# Fitting a minibinder to a cotton RNase H domain protein

The target is an RNase H type-1 domain-containing protein from cotton (Gossypium), and the sequence shown may be just one domain of it. The binding site spans a strand, a neighboring helix and a loop near the N-terminus.

Target sequence: MLLYPTPRAMVKGIWRLPNQGVIKLNFDASFVKNDKTATTAVLARNATGEIVGAETYLFEDITDAFVAEARACERALIFASKMCLRRLIVEGDSLTVITNIQKKKKDKSVLRPITHHIYNLGKCFEVVSYFAVPRVANEAAHTLAMEGRKRKVCGSWVHGVPGSVRMAALKDCSAWFQRS

Starting 64-residue minibinder: MTKEEREEKYDSALDEAEEKAKDDEDYLYKLLENAQNAALEIDDEEEAEEFYFRIYDRVMEIVQ

The two are predicted to dock like this:
Amino acid sequence: MLLYPTPRAMVKGIWRLPNQGVIKLNFDASFVKNDKTATTAVLARNATGEIVGAETYLFEDITDAFVAEARACERALIFASKMCLRRLIVEGDSLTVITNIQKKKKDKSVLRPITHHIYNLGKCFEVVSYFAVPRVANEAAHTLAMEGRKRKVCGSWVHGVPGSVRMAALKDCSAWFQRS
Amino acid sequence: MTKEEREEKYDSALDEAEEKAKDDEDYLYKLLENAQNAALEIDDEEEAEEFYFRIYDRVMEIVQ
Repeated sequence: MLLYPTPRAMVKGIWRLPNQGVIKLNFDASFVKNDKTATTAVLARNATGEIVGAETYLFEDITDAFVAEARACERALIFASKMCLRRLIVEGDSLTVITNIQKKKKDKSVLRPITHHIYNLGKCFEVVSYFAVPRVANEAAHTLAMEGRKRKVCGSWVHGVPGSVRMAALKDCSAWFQRS
Repeated sequence: MTKEEREEKYDSALDEAEEKAKDDEDYLYKLLENAQNAALEIDDEEEAEEFYFRIYDRVMEIVQ
């Protein structure tokens, strides 16, 4: 335990590589209240930090940001299932959404149909674990959500993500390898 | 359980993990998952986030 102040910039959440054989999914959503729309994003990366897939998806009739983010996790699992992925770490930057996804008992009734579907989708994987992470560790997914909102179309990539997303992913890898 | 009791429980668990299990990523991530579950029992959202992300930061320092 450090008893003296440590500069907060030295203790940072960074995006961490998954272990070999595990795919890390980072998800986020961009919600537009006036239009009641949300653009969801998922970015899938392997143990070397390589992007193996990405998706944006446009939802209409979205009522709030928590619903939007839960839909992003739902799309992330659908996307992972289509790619035949088996072992997943799934990360989002909302503790509230992650804890509601992880627990079968739900206190937030508006999220319950979505989290129930996420639970059922999760049964198709050998392993799926969910973690809330700081925004700085989810920046690439956030960038992808913002790019999808600007473009206003659903997108699916195996390679060739928007340049801003590629740069965010490179920054994640750089931070990871410079962490020591 | 009080805020102070919860914090002491996880601080103690992390101290032990740092001494005896810092190479055991599976154990450390399970500890983090347990902290997420514990945070669900905290009514105040700001308090829940403060609790969880303090534990998160500690775990990330250990596994680095």

Every structure and binding change here is a computational prediction, not a measurement. Each step mutates the baseline, meaning the best binder so far, which begins as the starting design.

## Along the target's strand

Problem 1: How is binding affected by F53M and Q64A?

Solution: Negatively, the prediction says. In binder helix 3, F53 rests against target A132, V133 and P134, whereas methionine reaches only P134. Binder position 64 merely grazes the target either way, so the lost ring is the likelier cause.

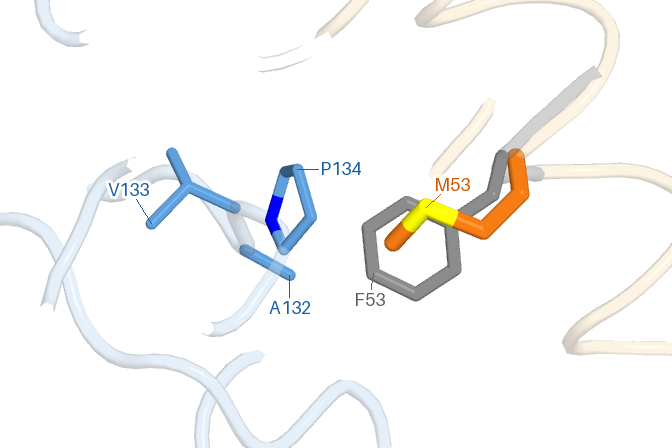
F53M beside target A132, V133 and P134, with the old side chain gray, the new one orange and target residues blue. Each close-up shows one of several predicted models, with close polar atoms joined by dashes; the discussion ignores those that don't recur across predictions.

Problem 2: Could Q36W, A48Y and Y52M cost the binder some of its grip?

Solution: Yes, the predicted grip loosens sharply. In the baseline, Q36 of helix 2 hydrogen-bonds to target Q102 and the backbone of Y130 and A132. Binder Y52 also bonds to the A132 backbone, while A48 only brushes target L95. The variant cannot be placed reliably, but tryptophan and methionine are unlikely to reproduce those bonds.

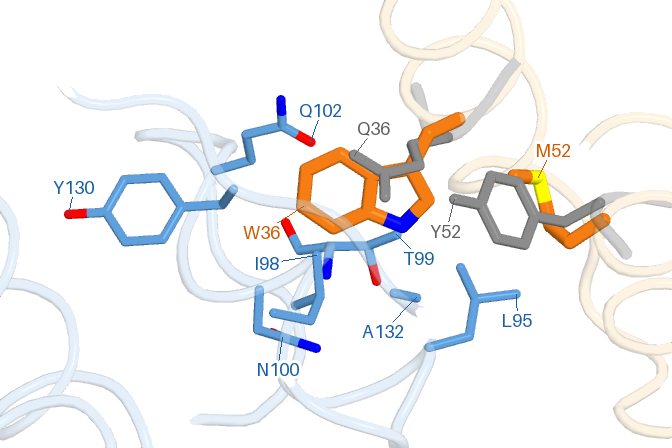
Q36W and Y52M overlaid on the baseline's pose, near target L95, Q102, Y130 and A132.

Problem 3: Would Q36F and V63D make this binder worse or better?

Solution: Far worse, as modelled, with no trustworthy bound arrangement. Phenylalanine cannot make the side-chain hydrogen bonds of binder Q36, and aspartate puts a charge where binder V63 leans on target R16. Either could contribute.

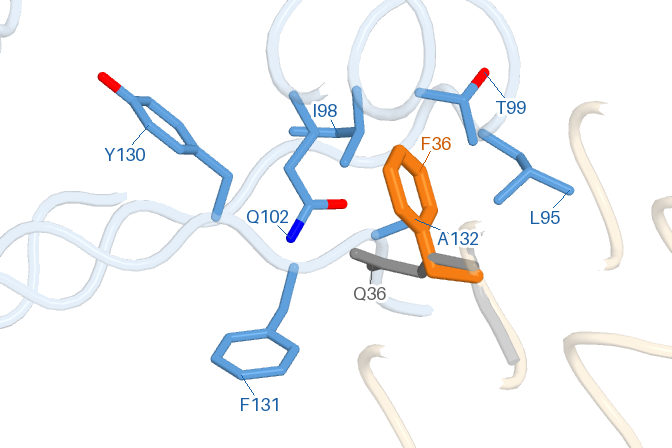
Q36F overlaid on the baseline's pose, near target Q102, Y130, F131 and A132.

Problem 4: With Q36E and N37Q, would you call the result a stronger or weaker binder?

Solution: Much weaker by prediction, and its placement is uncertain. Glutamate has glutamine's shape but lacks the amide hydrogens that can bond to backbone carbonyls, which may explain the drop. Lengthening binder N37, which lies against target K103, could also matter.

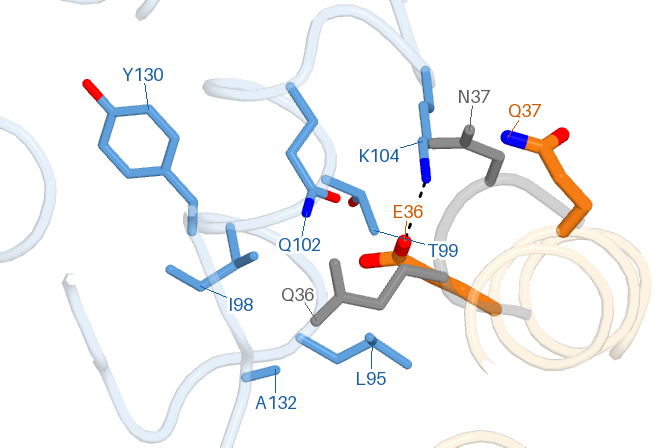
Q36E and N37Q with target T99, Q102, Y130 and A132.

## The target's helix and its surroundings

Problem 5: What do L40F and E41D do to binding?

Solution: They improve it in the prediction, and both enter the baseline. Binder L40 sits on target T99 and K103, and phenylalanine covers N100 as well. Binder position 41 makes no lasting contact before or after, so the broader ring probably supplies the gain.

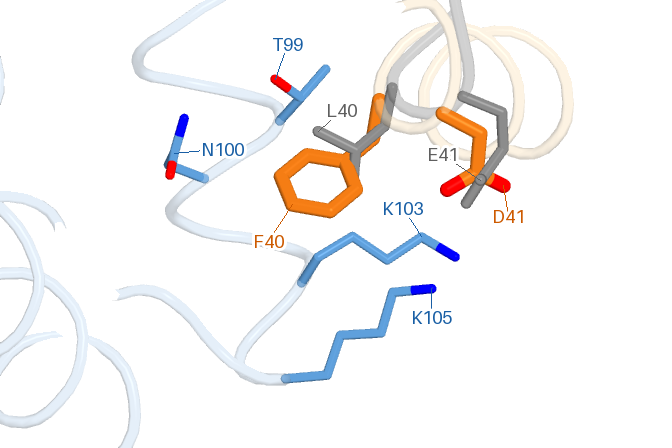
L40F and E41D with target T99, N100 and K103.

Problem 6: Could E33I, F53G and Q64L loosen the binder's hold?

Solution: Yes, the computed hold is far looser. In the baseline, E33 touches target F131, F53 covers V133 and P134, and Q64 only skims the surface. The variant has no dependable pose. Glycine is a natural suspect, since it removes the ring and tends to destabilize helices.

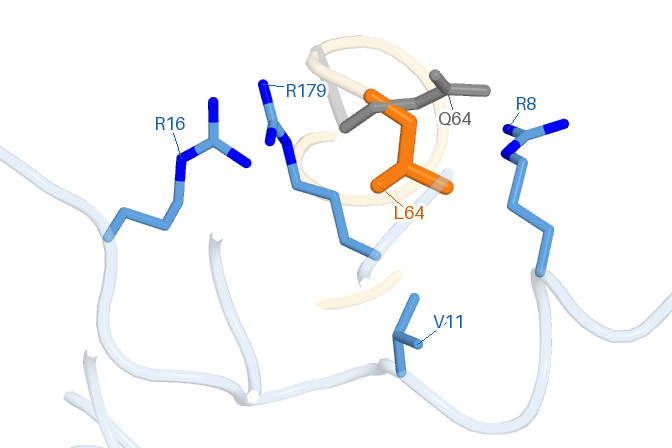
Q64L overlaid on the baseline's pose, near target R8, V11, R16 and R179.

Problem 7: Hypothetically, would Q36E, F40E and A48G make binding worse or better?

Solution: Much worse, according to the prediction, which leaves the new contacts unresolved. The binder gives up both the amide facing the target's strand and the ring covering target T99, N100 and K103. Glycine may also loosen binder helix 3, and these effects cannot be separated.

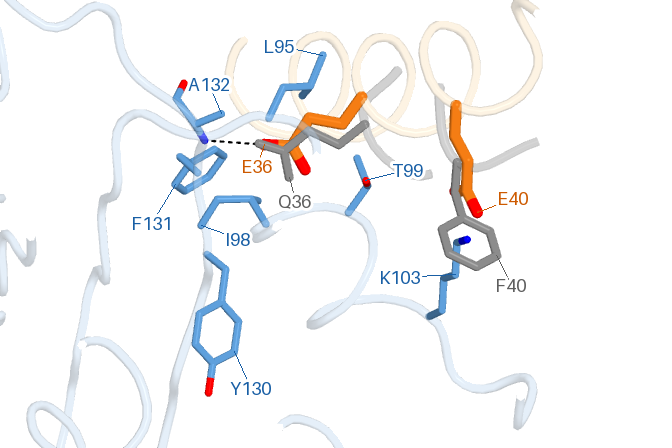
Q36E and F40E with target T99, K103, Y130 and A132.

## The target's N-terminal loop and nearby side chains

Problem 8: If N37L, D57N and V63L were made, would the binder be stronger or weaker?

Solution: Stronger, as computed, and all three join the baseline. Binder L37 keeps the contact with target K103 and adds Q102. Where D57 simply touched target K12, N57 hydrogen-bonds to its backbone, plausibly because an amide can donate as well as accept. L63 stays against target R16, and binder E33 gains a bond to target S129. The credit may be shared.

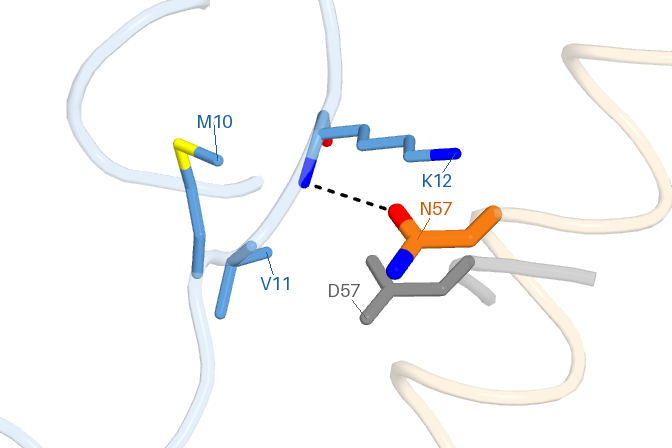
D57N with target M10, V11 and K12.

Problem 9: How does binding respond to Y29F and L63F?

Solution: Negatively, in the model. Binder F29 still meets target F131 but lacks the hydroxyl, and the hydrogen bond to target R16 disappears. F63 touches R16 as leucine did, yet binder M60 no longer does. A poorer fit around that arginine seems responsible.

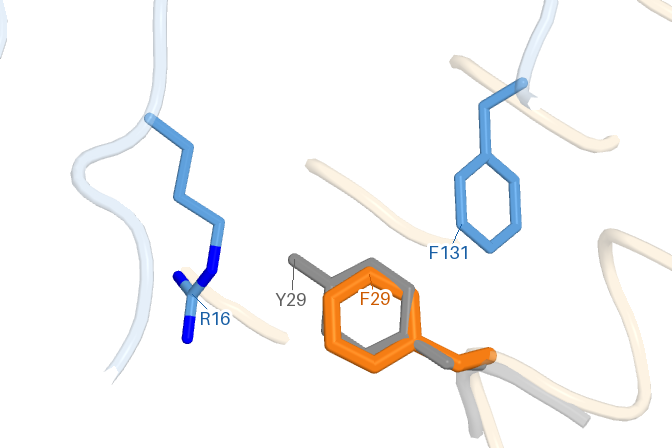
Y29F with target R16 and F131.

Problem 10: Could Y10F and E33I cost the binder some grip?

Solution: No, the predicted grip tightens, and both carry forward. Binder I33 keeps the contact with target F131 while giving up the bond to S129, and binder Q36 stops leaning on F131. Position 10, in binder helix 1, has no stable target contact either way. No new contact explains the gain, though a nonpolar neighbor may suit the F131 ring better than a charge.

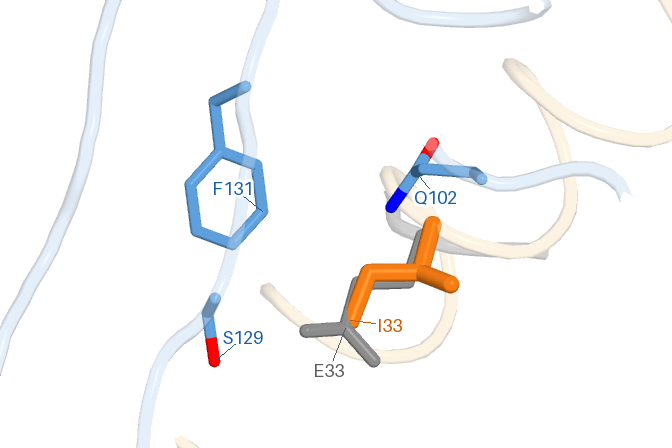
E33I with target Q102, S129 and F131.

Problem 11: Would Y56M and E61L leave the binder worse or better?

Solution: Far worse in predicted binding. Binder Y56 spans target V133 and P134, while methionine retains only P134. Leucine abolishes the salt bridge between binder E61 and target K12. The binder also shifts position, and its Q36 regains contact with target F131. Either loss could drive the decline.

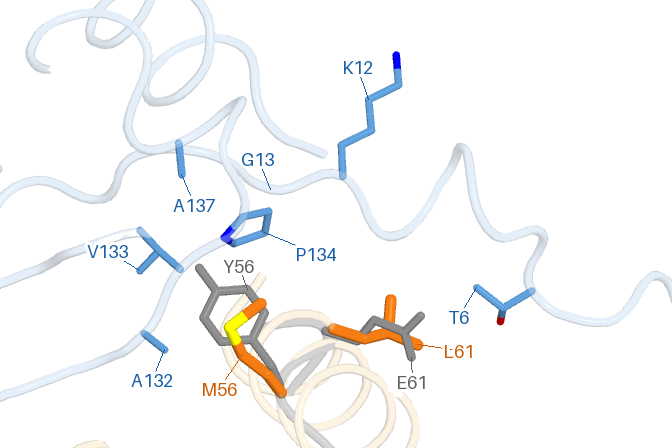
Y56M and E61L with target K12, V133 and P134.

## Around the interface and across the strand

Problem 12: Given E7D, D23E and D26A, would you expect a stronger or weaker binder?

Solution: Weaker, by the computation. These binder positions lie in helix 1, the following loop and helix 2. None engages the target consistently before or after, so the contacts do not explain the result.

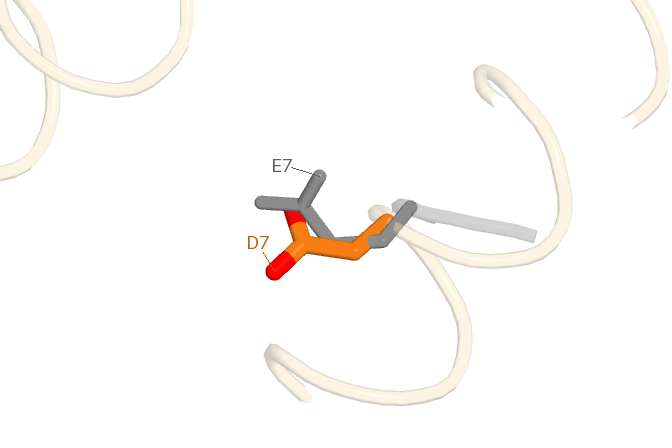
E7D, with no target residue near enough to draw.

Problem 13: How is binding affected by E50D and F53R?

Solution: Negatively, as predicted. Binder F53 covers target V133 and P134, but arginine finds no lasting partner, and binder position 50 has none in either form. A flexible, charged side chain seems a poor match for this nonpolar patch.

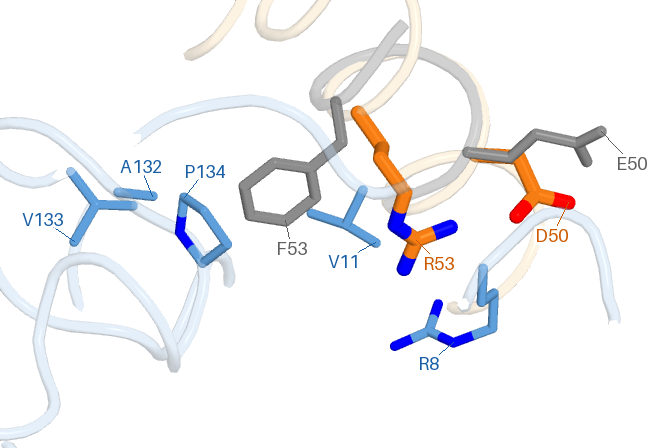
F53R and E50D with target R8, V11, V133 and P134.

Problem 14: Could E7D and D15E weaken the binder's grip?

Solution: No, the modelled grip stays about as before, and the baseline is unchanged. Both mutations preserve charge in binder helix 1, where neither the old nor the new side chains hold on to the target.

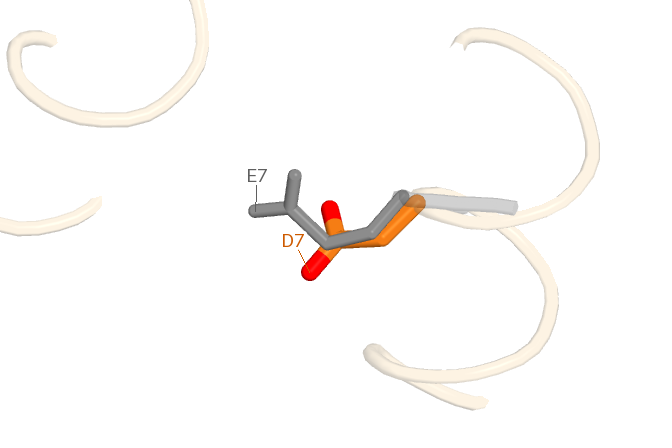
E7D, too far from the target for any of its residues to appear.

Problem 15: Hypothetically, would Y29I and E50Q make this binder worse or better?

Solution: Far worse, the prediction says. Binder I29 still touches target F131 but loses the bond to R16, while binder position 50 remains disengaged. The drop exceeds that in the step containing Y29F, suggesting that the ring matters alongside the hydroxyl, although the baselines and accompanying mutations differ.

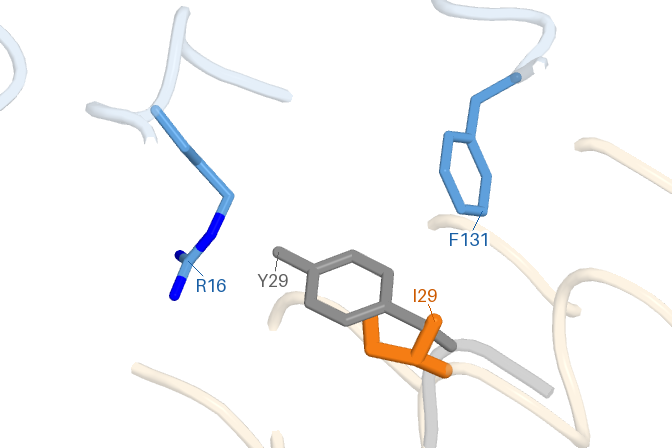
Y29I with target R16 and F131.

## The whole interface

The best design emerges from step 10 and is predicted to bind far better than the start. It carries Y10F, E33I, N37L, L40F, E41D, D57N and V63L.

Final sequence: MTKEEREEKFDSALDEAEEKAKDDEDYLYKLLINAQLAAFDIDDEEEAEEFYFRIYNRVMEILQ

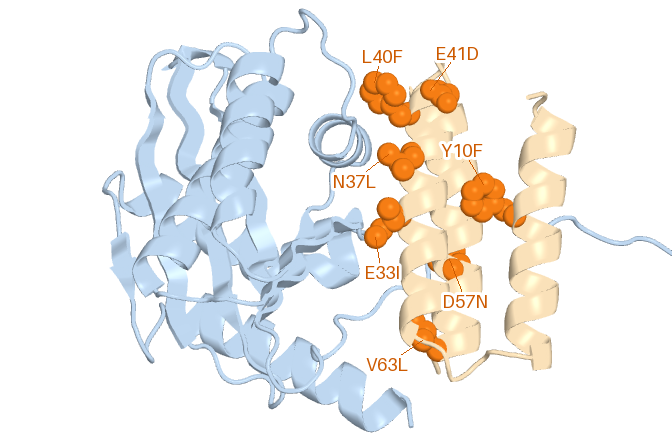
The final complex, with the target pale blue, the binder pale orange and side chains that differ from the start as orange spheres.

The predictions favor a binder that hydrogen-bonds to the target's backbone and surrounds those bonds with broad nonpolar contacts. Because every step combines mutations, each position's role is an inference.

Along the strand, they favor glutamine at binder position 36 and tyrosine at 52 as backbone partners, with aromatic rings at 53 and 56 over target V133 and P134. Target F131 suits binder L32 and I33, together with a tyrosine at 29 that also bonds to target R16.

Against the target's helix, the preference is for leucine at binder position 37 and phenylalanine at 40. Along the N-terminal loop, it is for an amide at binder position 57 to meet the backbone, glutamate at 61 to pair with target K12, and nonpolar M60 and L63 against target R16.

The predictions argue against replacing binder Q36, even with the similarly shaped glutamate, against removing the hydroxyl of Y29, and against trading the interface's aromatic rings for flexible, charged or tiny residues.